Student: The target is a UPF0175 family protein from bacteria, with this sequence: MSLLLDIPDTVLEAMRIPPQERAQRLKTELAVLLYAQGILPFSKACELAGMSRLEFSLLLGKRGIPRQYTEQDLQDDLNYAMRE
The starting design is an antibody Fv, given here as its heavy and light variable domains: VH: QVQLQQWGAGLLKPSETLSLTCAVYGGSFSGHSLSWIRQPPGKGLEWIGEILSFGEINYNPSLKSRVTISVDTSKNQFSLKLSSVTAADTAVYYCARFPLDDDDVEGSNWGQGTLVTVSS VL: DVVMTQSPLSLPVTPGEPASISCRSSQSLLVEDGISVLDWYLQKPGQSPQLLIYLGSNRASGVPDRFSGSGSGTDFTLKISRVEAEDVGVYYCMQRALAPTTFGQGTKVEIK
Residues are numbered straight along each chain.

Tutor: Every structure and every binding effect discussed here is a computed prediction, not a measurement.

Student: The first round is a single swap, light Ala97Tyr, in CDR-L3. Ala97 only grazes the target's Leu58, Gly61 and Lys62. How would you characterise its impact on the bound state?

Tutor: The bound state is predicted to be stabilised, so Tyr97 is carried forward. The new ring lies against Leu58 and Gly61, where alanine had little to offer. A larger aromatic surface probably suits this greasy patch, even though heavy Ser53 loses its hydrogen bond to the target's Glu55.

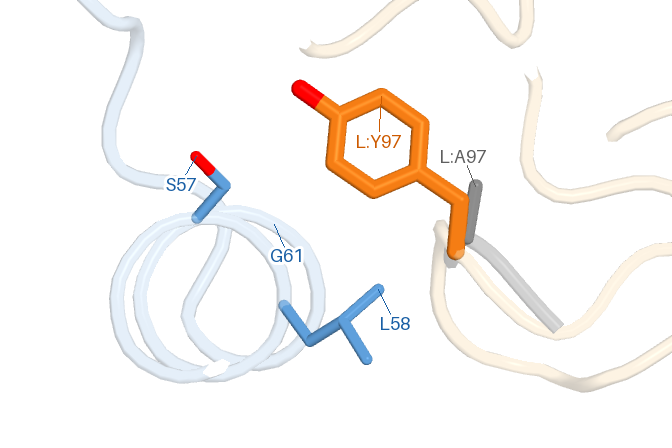
Light Ala97Tyr beside the target's Ser57, Leu58 and Gly61, with the old side chain in gray, the new one in orange and the target in blue. These views use one predicted model apiece and draw its polar contacts as dashes; the discussion ignores those that don't recur across predictions.

Student: Next is light Glu32Lys, in CDR-L1. In the running best, Glu32 rests on the target's Arg53 and forms salt bridges with Arg53 and Arg67. What is the expected effect on binding, in short?

Tutor: Expected to diminish it, so Glu32 stays. Lys32 keeps only slight contact with Arg53 and Tyr80. The likely reason is charge: a positive side chain now faces arginines that the glutamate was pairing with.

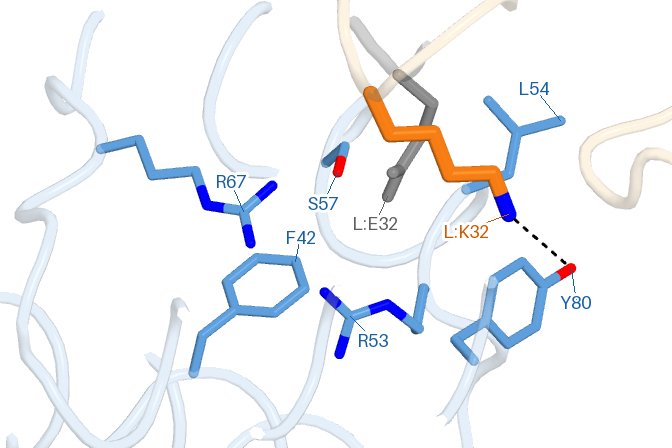
Light Glu32Lys near the target's Phe42, Arg53, Leu54, Ser57, Arg67 and Tyr80.

Student: Now four swaps together: heavy Asn58Asp, heavy Asp101Ser, light Glu32Gly and light Tyr97Pro. Asn58 lightly meets Lys62, and Asp101 sits close to Glu55, a like charge. Glu32 has its arginine salt bridges, and Tyr97 covers Leu58 and Gly61. Is binding better, or not?

Tutor: Not better; it's predicted to be much worse, and none of the four is kept. The variant has no reliable predicted pose, so there are no new contacts to read. Losing both the Glu32 charge and the Tyr97 ring may well contribute, but the round can't divide the blame.

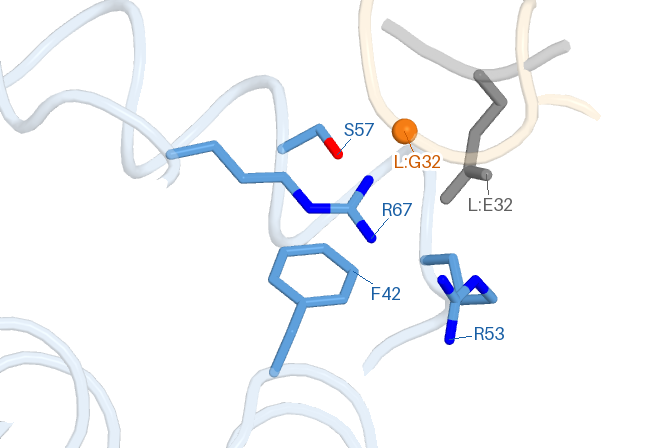
Light Glu32Gly, laid onto the earlier design's pose, near the target's Phe42, Arg53, Ser57 and Arg67.

Student: The following round has one swap in CDR-H3, heavy Asp102Tyr. Asp102 sits against the target's Leu54. Does it improve, impair or maintain binding?

Tutor: It likely improves binding, by the predictions, and Tyr102 joins the running best. The tyrosine still covers Leu54 and now reaches Arg53 as well. Its broad aromatic face probably suits both neighbours better than a small acid does. In the same model, light Glu32 gives up its contacts with Arg53.

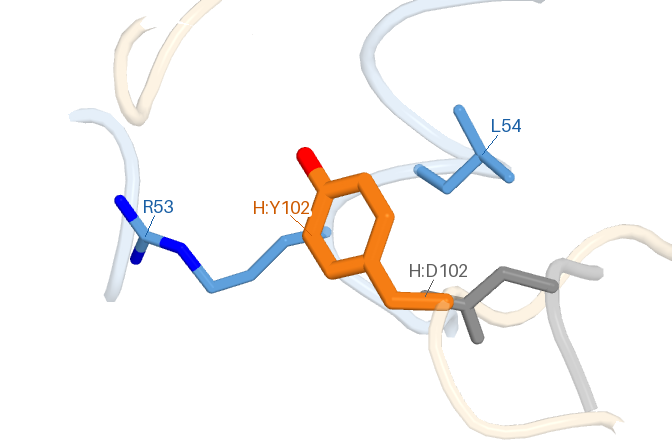
Heavy Asp102Tyr beside the target's Arg53 and Leu54.

Student: Back to CDR-L1 with light Glu32Thr. In the new running best, Glu32 rests on Phe42 instead of pairing with the arginines. Is binding preserved, improved or reduced?

Tutor: Reduced, according to the prediction, so the glutamate remains. That isn't obvious from the contacts: Thr32 keeps Phe42 and adds packing and a hydrogen bond at Arg67. One inference is that a negative charge is still useful near these arginines, even without a modelled salt bridge.

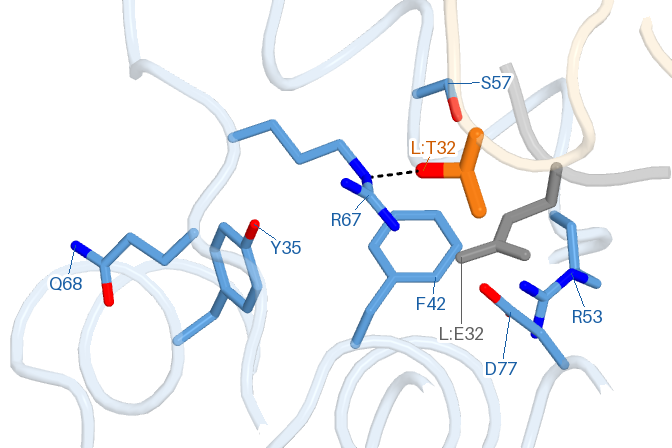
Light Glu32Thr near the target's Tyr35, Phe42, Arg53, Ser57, Arg67, Gln68 and Asp77.

Student: Then light Ala99Asp, in CDR-L3. Ala99 rests on the target's Lys62. What is the consequence for target engagement?

Tutor: Probably weaker engagement, and Ala99 is retained. Asp99 still touches Lys62, but no salt bridge appears, despite the opposite charges. Elsewhere, heavy Tyr102 loses Arg53 and light Leu55 loses Leu54. Those losses may matter, though the contacts don't settle why.

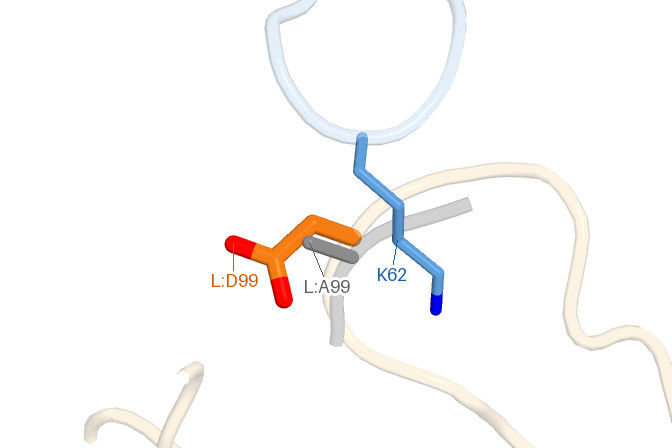
Light Ala99Asp beside the target's Lys62.

Student: Another set of four: heavy Tyr102Pro, light Leu30Val, light Glu32Ile and light Tyr97Ala. Tyr102 covers Arg53 and Leu54, Leu30 lightly meets Arg67, and Glu32 rests on Phe42. Tyr97 packs against Leu58 and Gly61 and shares a backbone-to-backbone hydrogen bond with Lys62. What happens to the bound state?

Tutor: It is predicted to be strongly destabilised, and the running best is unchanged. The pose shifts. Ile32 gains broad contact, including Phe42, Arg53 and Leu54, but Pro102 keeps only Leu54, Ala97 just brushes Leu58, and Val30 has no steady contact. Two aromatic side chains vanish together, a plausible part of the loss, though no single swap can be blamed.

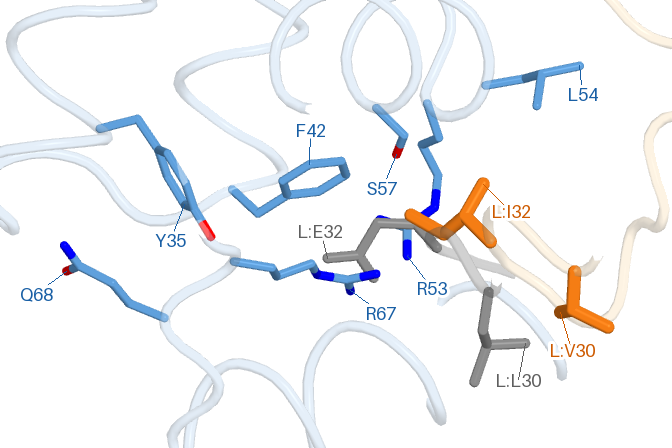
Light Glu32Ile and light Leu30Val near the target's Tyr35, Phe42, Arg53, Leu54, Ser57, Arg67 and Gln68.

Student: Next come heavy Leu100Gly, light Arg96Trp and light Ala99Leu. Leu100 packs on Glu55, and its backbone hydrogen-bonds to Ser52 and Glu55. The Arg96 backbone bonds to Lys62, and Ala99 rests on Lys62. What should I write for the expected effect?

Tutor: Expected to diminish binding, and by a wide margin, so all three are dropped. Trp96 now packs on Leu58 and Leu99 stays on Lys62, but Gly100 has only faint contact with Glu55 and Leu58. Tyr102 also loses both its partners. Glycine's missing side chain may be part of the problem, but the swaps came together.

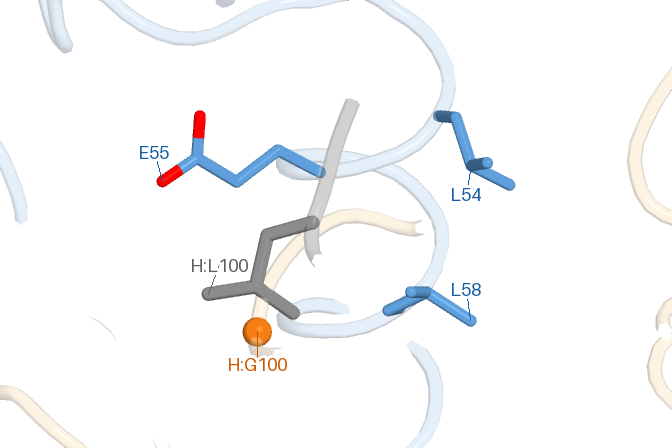
Heavy Leu100Gly near the target's Leu54, Glu55 and Leu58.

Student: Three heavy-chain swaps now: Phe54Ile in CDR-H2, with Pro99Leu and Leu100Ala in CDR-H3. Phe54 packs on Met51, Pro99 barely meets Leu54, and Leu100 has the contacts you just heard. Is binding better, or not?

Tutor: Better, yes, in the predictions, and all three are carried forward. Ile54 now lies on Thr28 and Leu59, and its backbone bonds to Arg25. Ala100 packs on Leu54 and Glu55, while Leu99 has no steady contact. Heavy His32 also gains Leu58, though Tyr102 loses its packing. The smaller side chains may fit more closely, but the gain belongs to the trio.

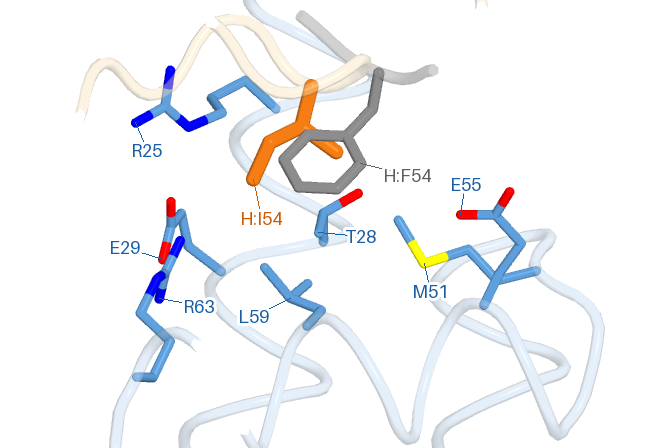
Heavy Phe54Ile near the target's Arg25, Thr28, Glu29, Met51, Glu55, Leu59 and Arg63.

Student: Light Tyr97Ala comes up again, this time alone. Tyr97 still covers Leu58 and Gly61 and keeps its backbone bond with Lys62. Does the swap improve, impair or maintain binding?

Tutor: It likely impairs binding, so Tyr97 stays. Ala97 only skims Leu58 and Gly61, and the bond with Lys62 disappears. New hydrogen bonds from heavy Ser53 and Ala100 don't make up for it. Together with the first round, this points to the tyrosine side chain itself as useful.

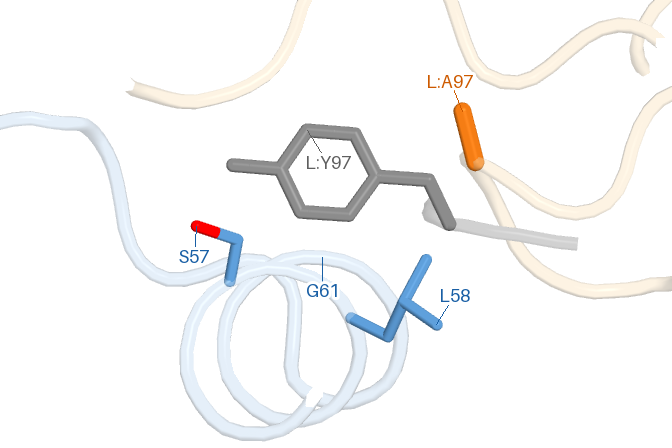
Light Tyr97Ala beside the target's Ser57, Leu58 and Gly61.

Student: The next round joins heavy Gly55Glu, light Asp33Ala and light Tyr97Phe. Gly55 faintly meets Arg25, Asp33 forms a salt bridge with Arg53, and Tyr97 has the same role as before. Is binding preserved, improved or reduced?

Tutor: Sharply reduced, as predicted, and the running best stands. No dependable pose comes out, so the new contacts are unknown. Alanine can't form Asp33's salt bridge, which may contribute, but this round doesn't isolate that loss or show what phenylalanine does alone.

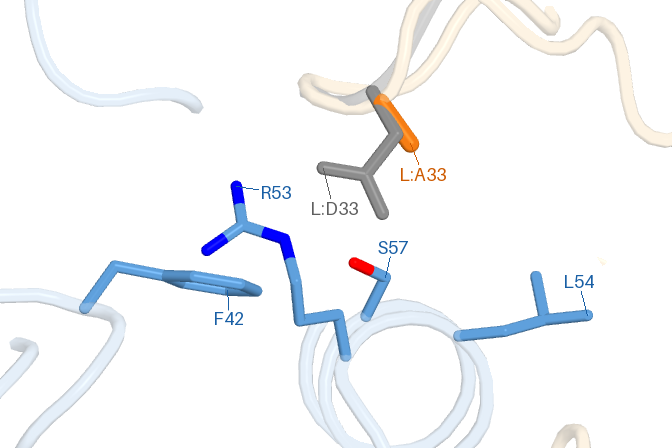
Light Asp33Ala, laid onto the earlier design's pose, near the target's Phe42, Arg53, Leu54 and Ser57.

Student: Then heavy Leu52Val and heavy Ser53Asn in CDR-H2, with light Thr101Phe in CDR-L3. Leu52 packs on Lys62, Ser53 has no steady partner, and Thr101 hydrogen-bonds to Lys62. What is the consequence for engagement?

Tutor: Probably much weaker engagement, and none of these is kept. Again the model gives no trustworthy pose. Phenylalanine can't replace threonine's side-chain hydrogen bond, which is one possible factor, but the separate effects stay unresolved.

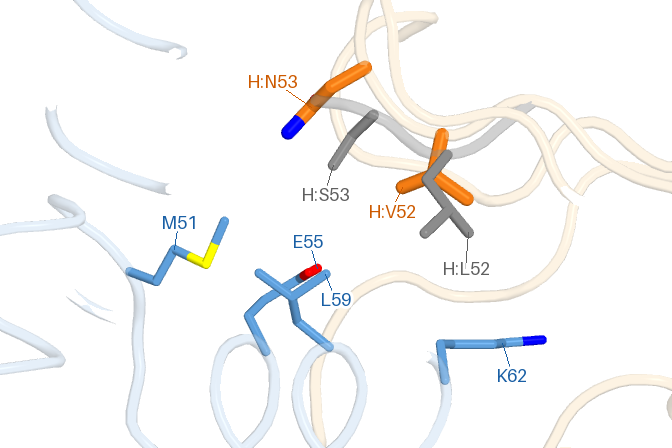
Heavy Leu52Val and heavy Ser53Asn, laid onto the earlier design's pose, near the target's Met51, Glu55, Leu59 and Lys62.

Student: Four more together: heavy Leu52Phe, heavy Gly55Leu, light Ser28Arg and light Glu32Asp. Leu52 packs on Lys62, Gly55 brushes Arg25, Ser28 touches nothing steadily, and Glu32 rests on Phe42. How is the bound state affected?

Tutor: Strongly destabilised, by the prediction, so all four are set aside. The binder shifts on the target. Phe52 spreads over Glu55, Leu58, Leu59 and Lys62, Leu55 meets Arg25 and Thr28, and Asp32 pairs with Arg53. Yet His32 loses Leu58, and Ile54 loses Leu59 and its bond to Arg25. The bulkier side chains may disturb the fit; more contacts clearly don't guarantee a better design.

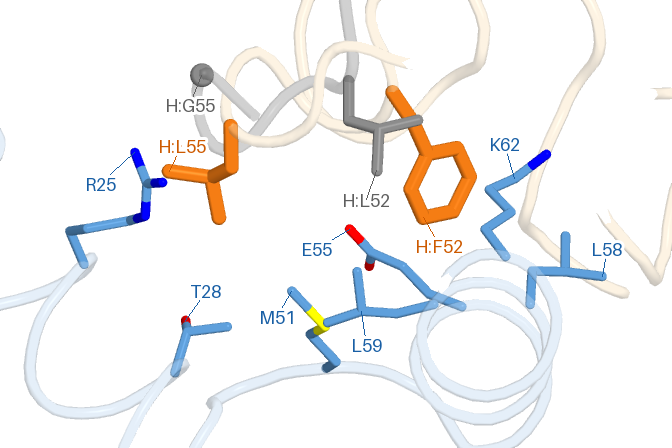
Heavy Leu52Phe and heavy Gly55Leu near the target's Arg25, Thr28, Met51, Glu55, Leu58, Leu59 and Lys62.

Student: Now heavy His32Lys, in CDR-H1, with heavy Leu52Asp and heavy Ile54Phe. His32 packs on Leu58 and Leu52 on Lys62, while Ile54 covers Thr28 and Leu59 and has its backbone bond to Arg25. What is the expected effect?

Tutor: Expected to diminish binding, and heavily; the running best keeps its old residues. Lys32 finds no steady partner and Asp52 scarcely meets Lys62, while Phe54 packs on Met51, Leu58 and Leu59. Heavy Glu50 loses its packing on Lys62, and Glu56 trades its Arg63 salt bridge for one with Arg25. Putting charge in place of leucine may hurt, but three swaps are mixed here.

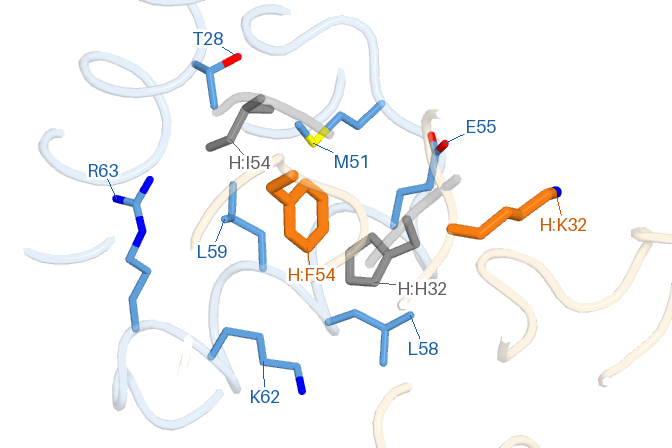
Heavy Ile54Phe and heavy His32Lys near the target's Thr28, Met51, Glu55, Leu58, Leu59, Lys62 and Arg63.

Student: A single swap next, light Arg96Gln. Arg96 makes only light contact with Leu58 and Lys62. Is binding better, or not?

Tutor: Not better; predicted to be about unchanged, so Arg96 stays. Gln96 gains a backbone hydrogen bond to Lys62. Since the arginine's contacts were slight, its charge probably matters little here.

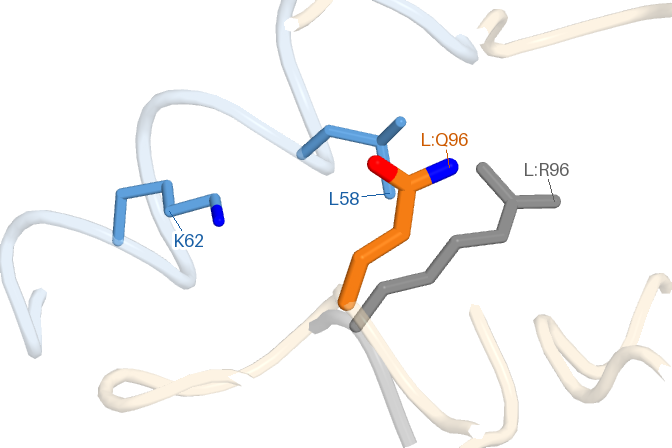
Light Arg96Gln beside the target's Leu58 and Lys62.

Student: Then heavy Glu50Leu, in CDR-H2. Glu50 packs on Lys62 and forms a salt bridge with it. Does this improve, impair or maintain binding?

Tutor: It likely impairs binding, with a large predicted loss, and Glu50 remains. Leu50 still rests on Lys62, but it can't pair with the lysine's charge. The pose also moves, costing His32 its contact with Leu58. The lost charge pairing is the likeliest reason.

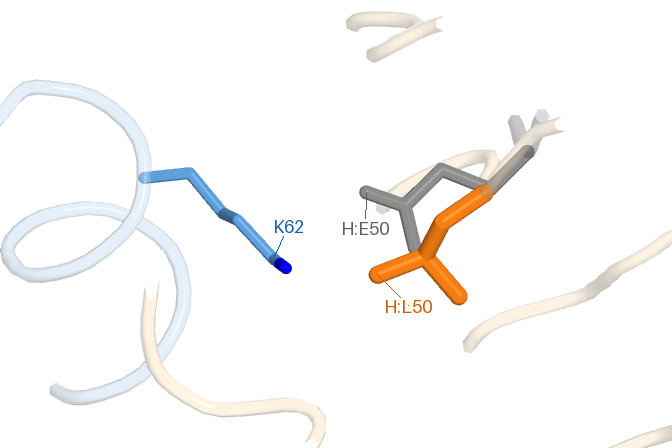
Heavy Glu50Leu beside the target's Lys62, with the old binder laid onto the new pose.

Student: And heavy Leu52Ser alone, where Leu52 packs on Lys62. Is binding preserved, improved or reduced?

Tutor: Greatly reduced, the predictions say, so Leu52 stays. Ser52 hardly meets Lys62, and the pose shifts, with His32 losing Leu58 and Ala100 losing Leu54. A small polar side chain probably gives too little nonpolar surface here.

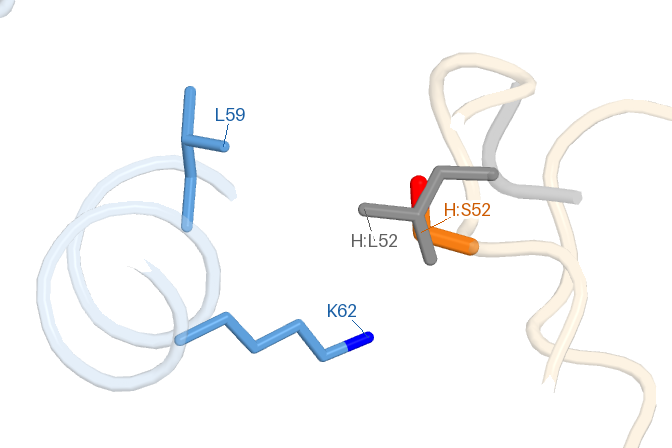
Heavy Leu52Ser beside the target's Leu59 and Lys62.

Student: One more combination: heavy Ile54Leu, light Val31Asn, light Arg96Trp and light Ala99Leu. Ile54 covers Thr28 and Leu59 and bonds to Arg25 through its backbone. Val31 packs on Ser57, Arg96 lightly meets Leu58 and Lys62, and Ala99 rests on Lys62. What is the consequence for engagement?

Tutor: Probably stronger engagement, and all four enter the running best. Leu54 moves to Gln24 and Met51, Asn31 adds a hydrogen bond to Ser57, Trp96 packs on Leu58 with a backbone bond to Lys62, and Leu99 stays on Lys62. Added polar and nonpolar contacts may both help, but the four can't be ranked.

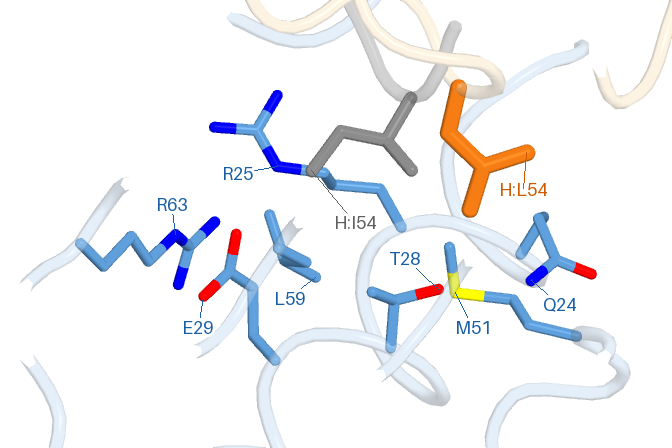
Heavy Ile54Leu near the target's Gln24, Arg25, Thr28, Glu29, Met51, Leu59 and Arg63.

Student: Where does that leave the design?

Tutor: That was the last round, so this is the overall best, predicted to bind far better than the start: VH: QVQLQQWGAGLLKPSETLSLTCAVYGGSFSGHSLSWIRQPPGKGLEWIGEILSLGEINYNPSLKSRVTISVDTSKNQFSLKLSSVTAADTAVYYCARFLADYDDVEGSNWGQGTLVTVSS VL: DVVMTQSPLSLPVTPGEPASISCRSSQSLLNEDGISVLDWYLQKPGQSPQLLIYLGSNRASGVPDRFSGSGSGTDFTLKISRVEAEDVGVYYCMQWYLLPTTFGQGTKVEIK

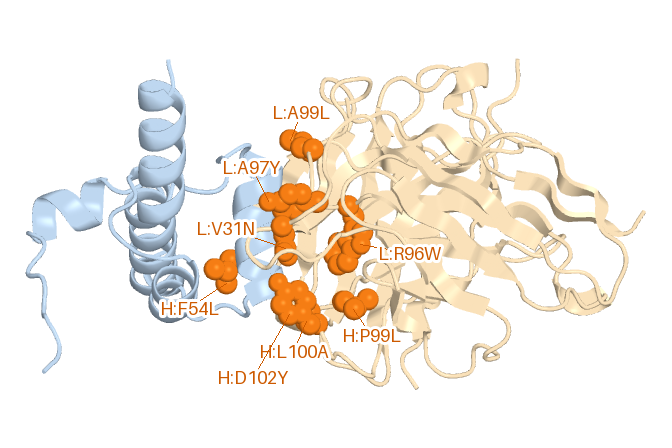
The whole final complex, with the target in pale blue, the binder in pale orange and the side chains that differ from the start as orange spheres.

Student: So what does this target want from a binder?

Tutor: The predictions favor acids facing its basic residues and nonpolar or aromatic side chains over the surface between them. Heavy Glu50 should keep its negative charge for Lys62. Light Glu32 is worth keeping near Arg53 and Arg67: lysine and threonine each do worse alone, and glycine, isoleucine and aspartate appear only in losing combinations. Light Asp33 pairs with Arg53, but its importance is less certain.

Student: And the nonpolar positions?

Tutor: Heavy 52 favors leucine. Serine alone is much worse, and valine, phenylalanine and aspartate all sit in losing groups. Light 97 favors tyrosine over alanine, and heavy 102 favors tyrosine over aspartate, beside Arg53 and Leu54. At heavy 54, isoleucine and then leucine arrive with gains, but always in company. Light 96 tolerates glutamine. Tryptophan there, with leucine at light 99, appears in one losing and one winning group, so the setting matters. Aspartate at light 99 is best avoided, even beside a lysine. Above all, avoid stripping charge from heavy 50 or nonpolar bulk from heavy 52, and don't judge a swap by its number of contacts alone.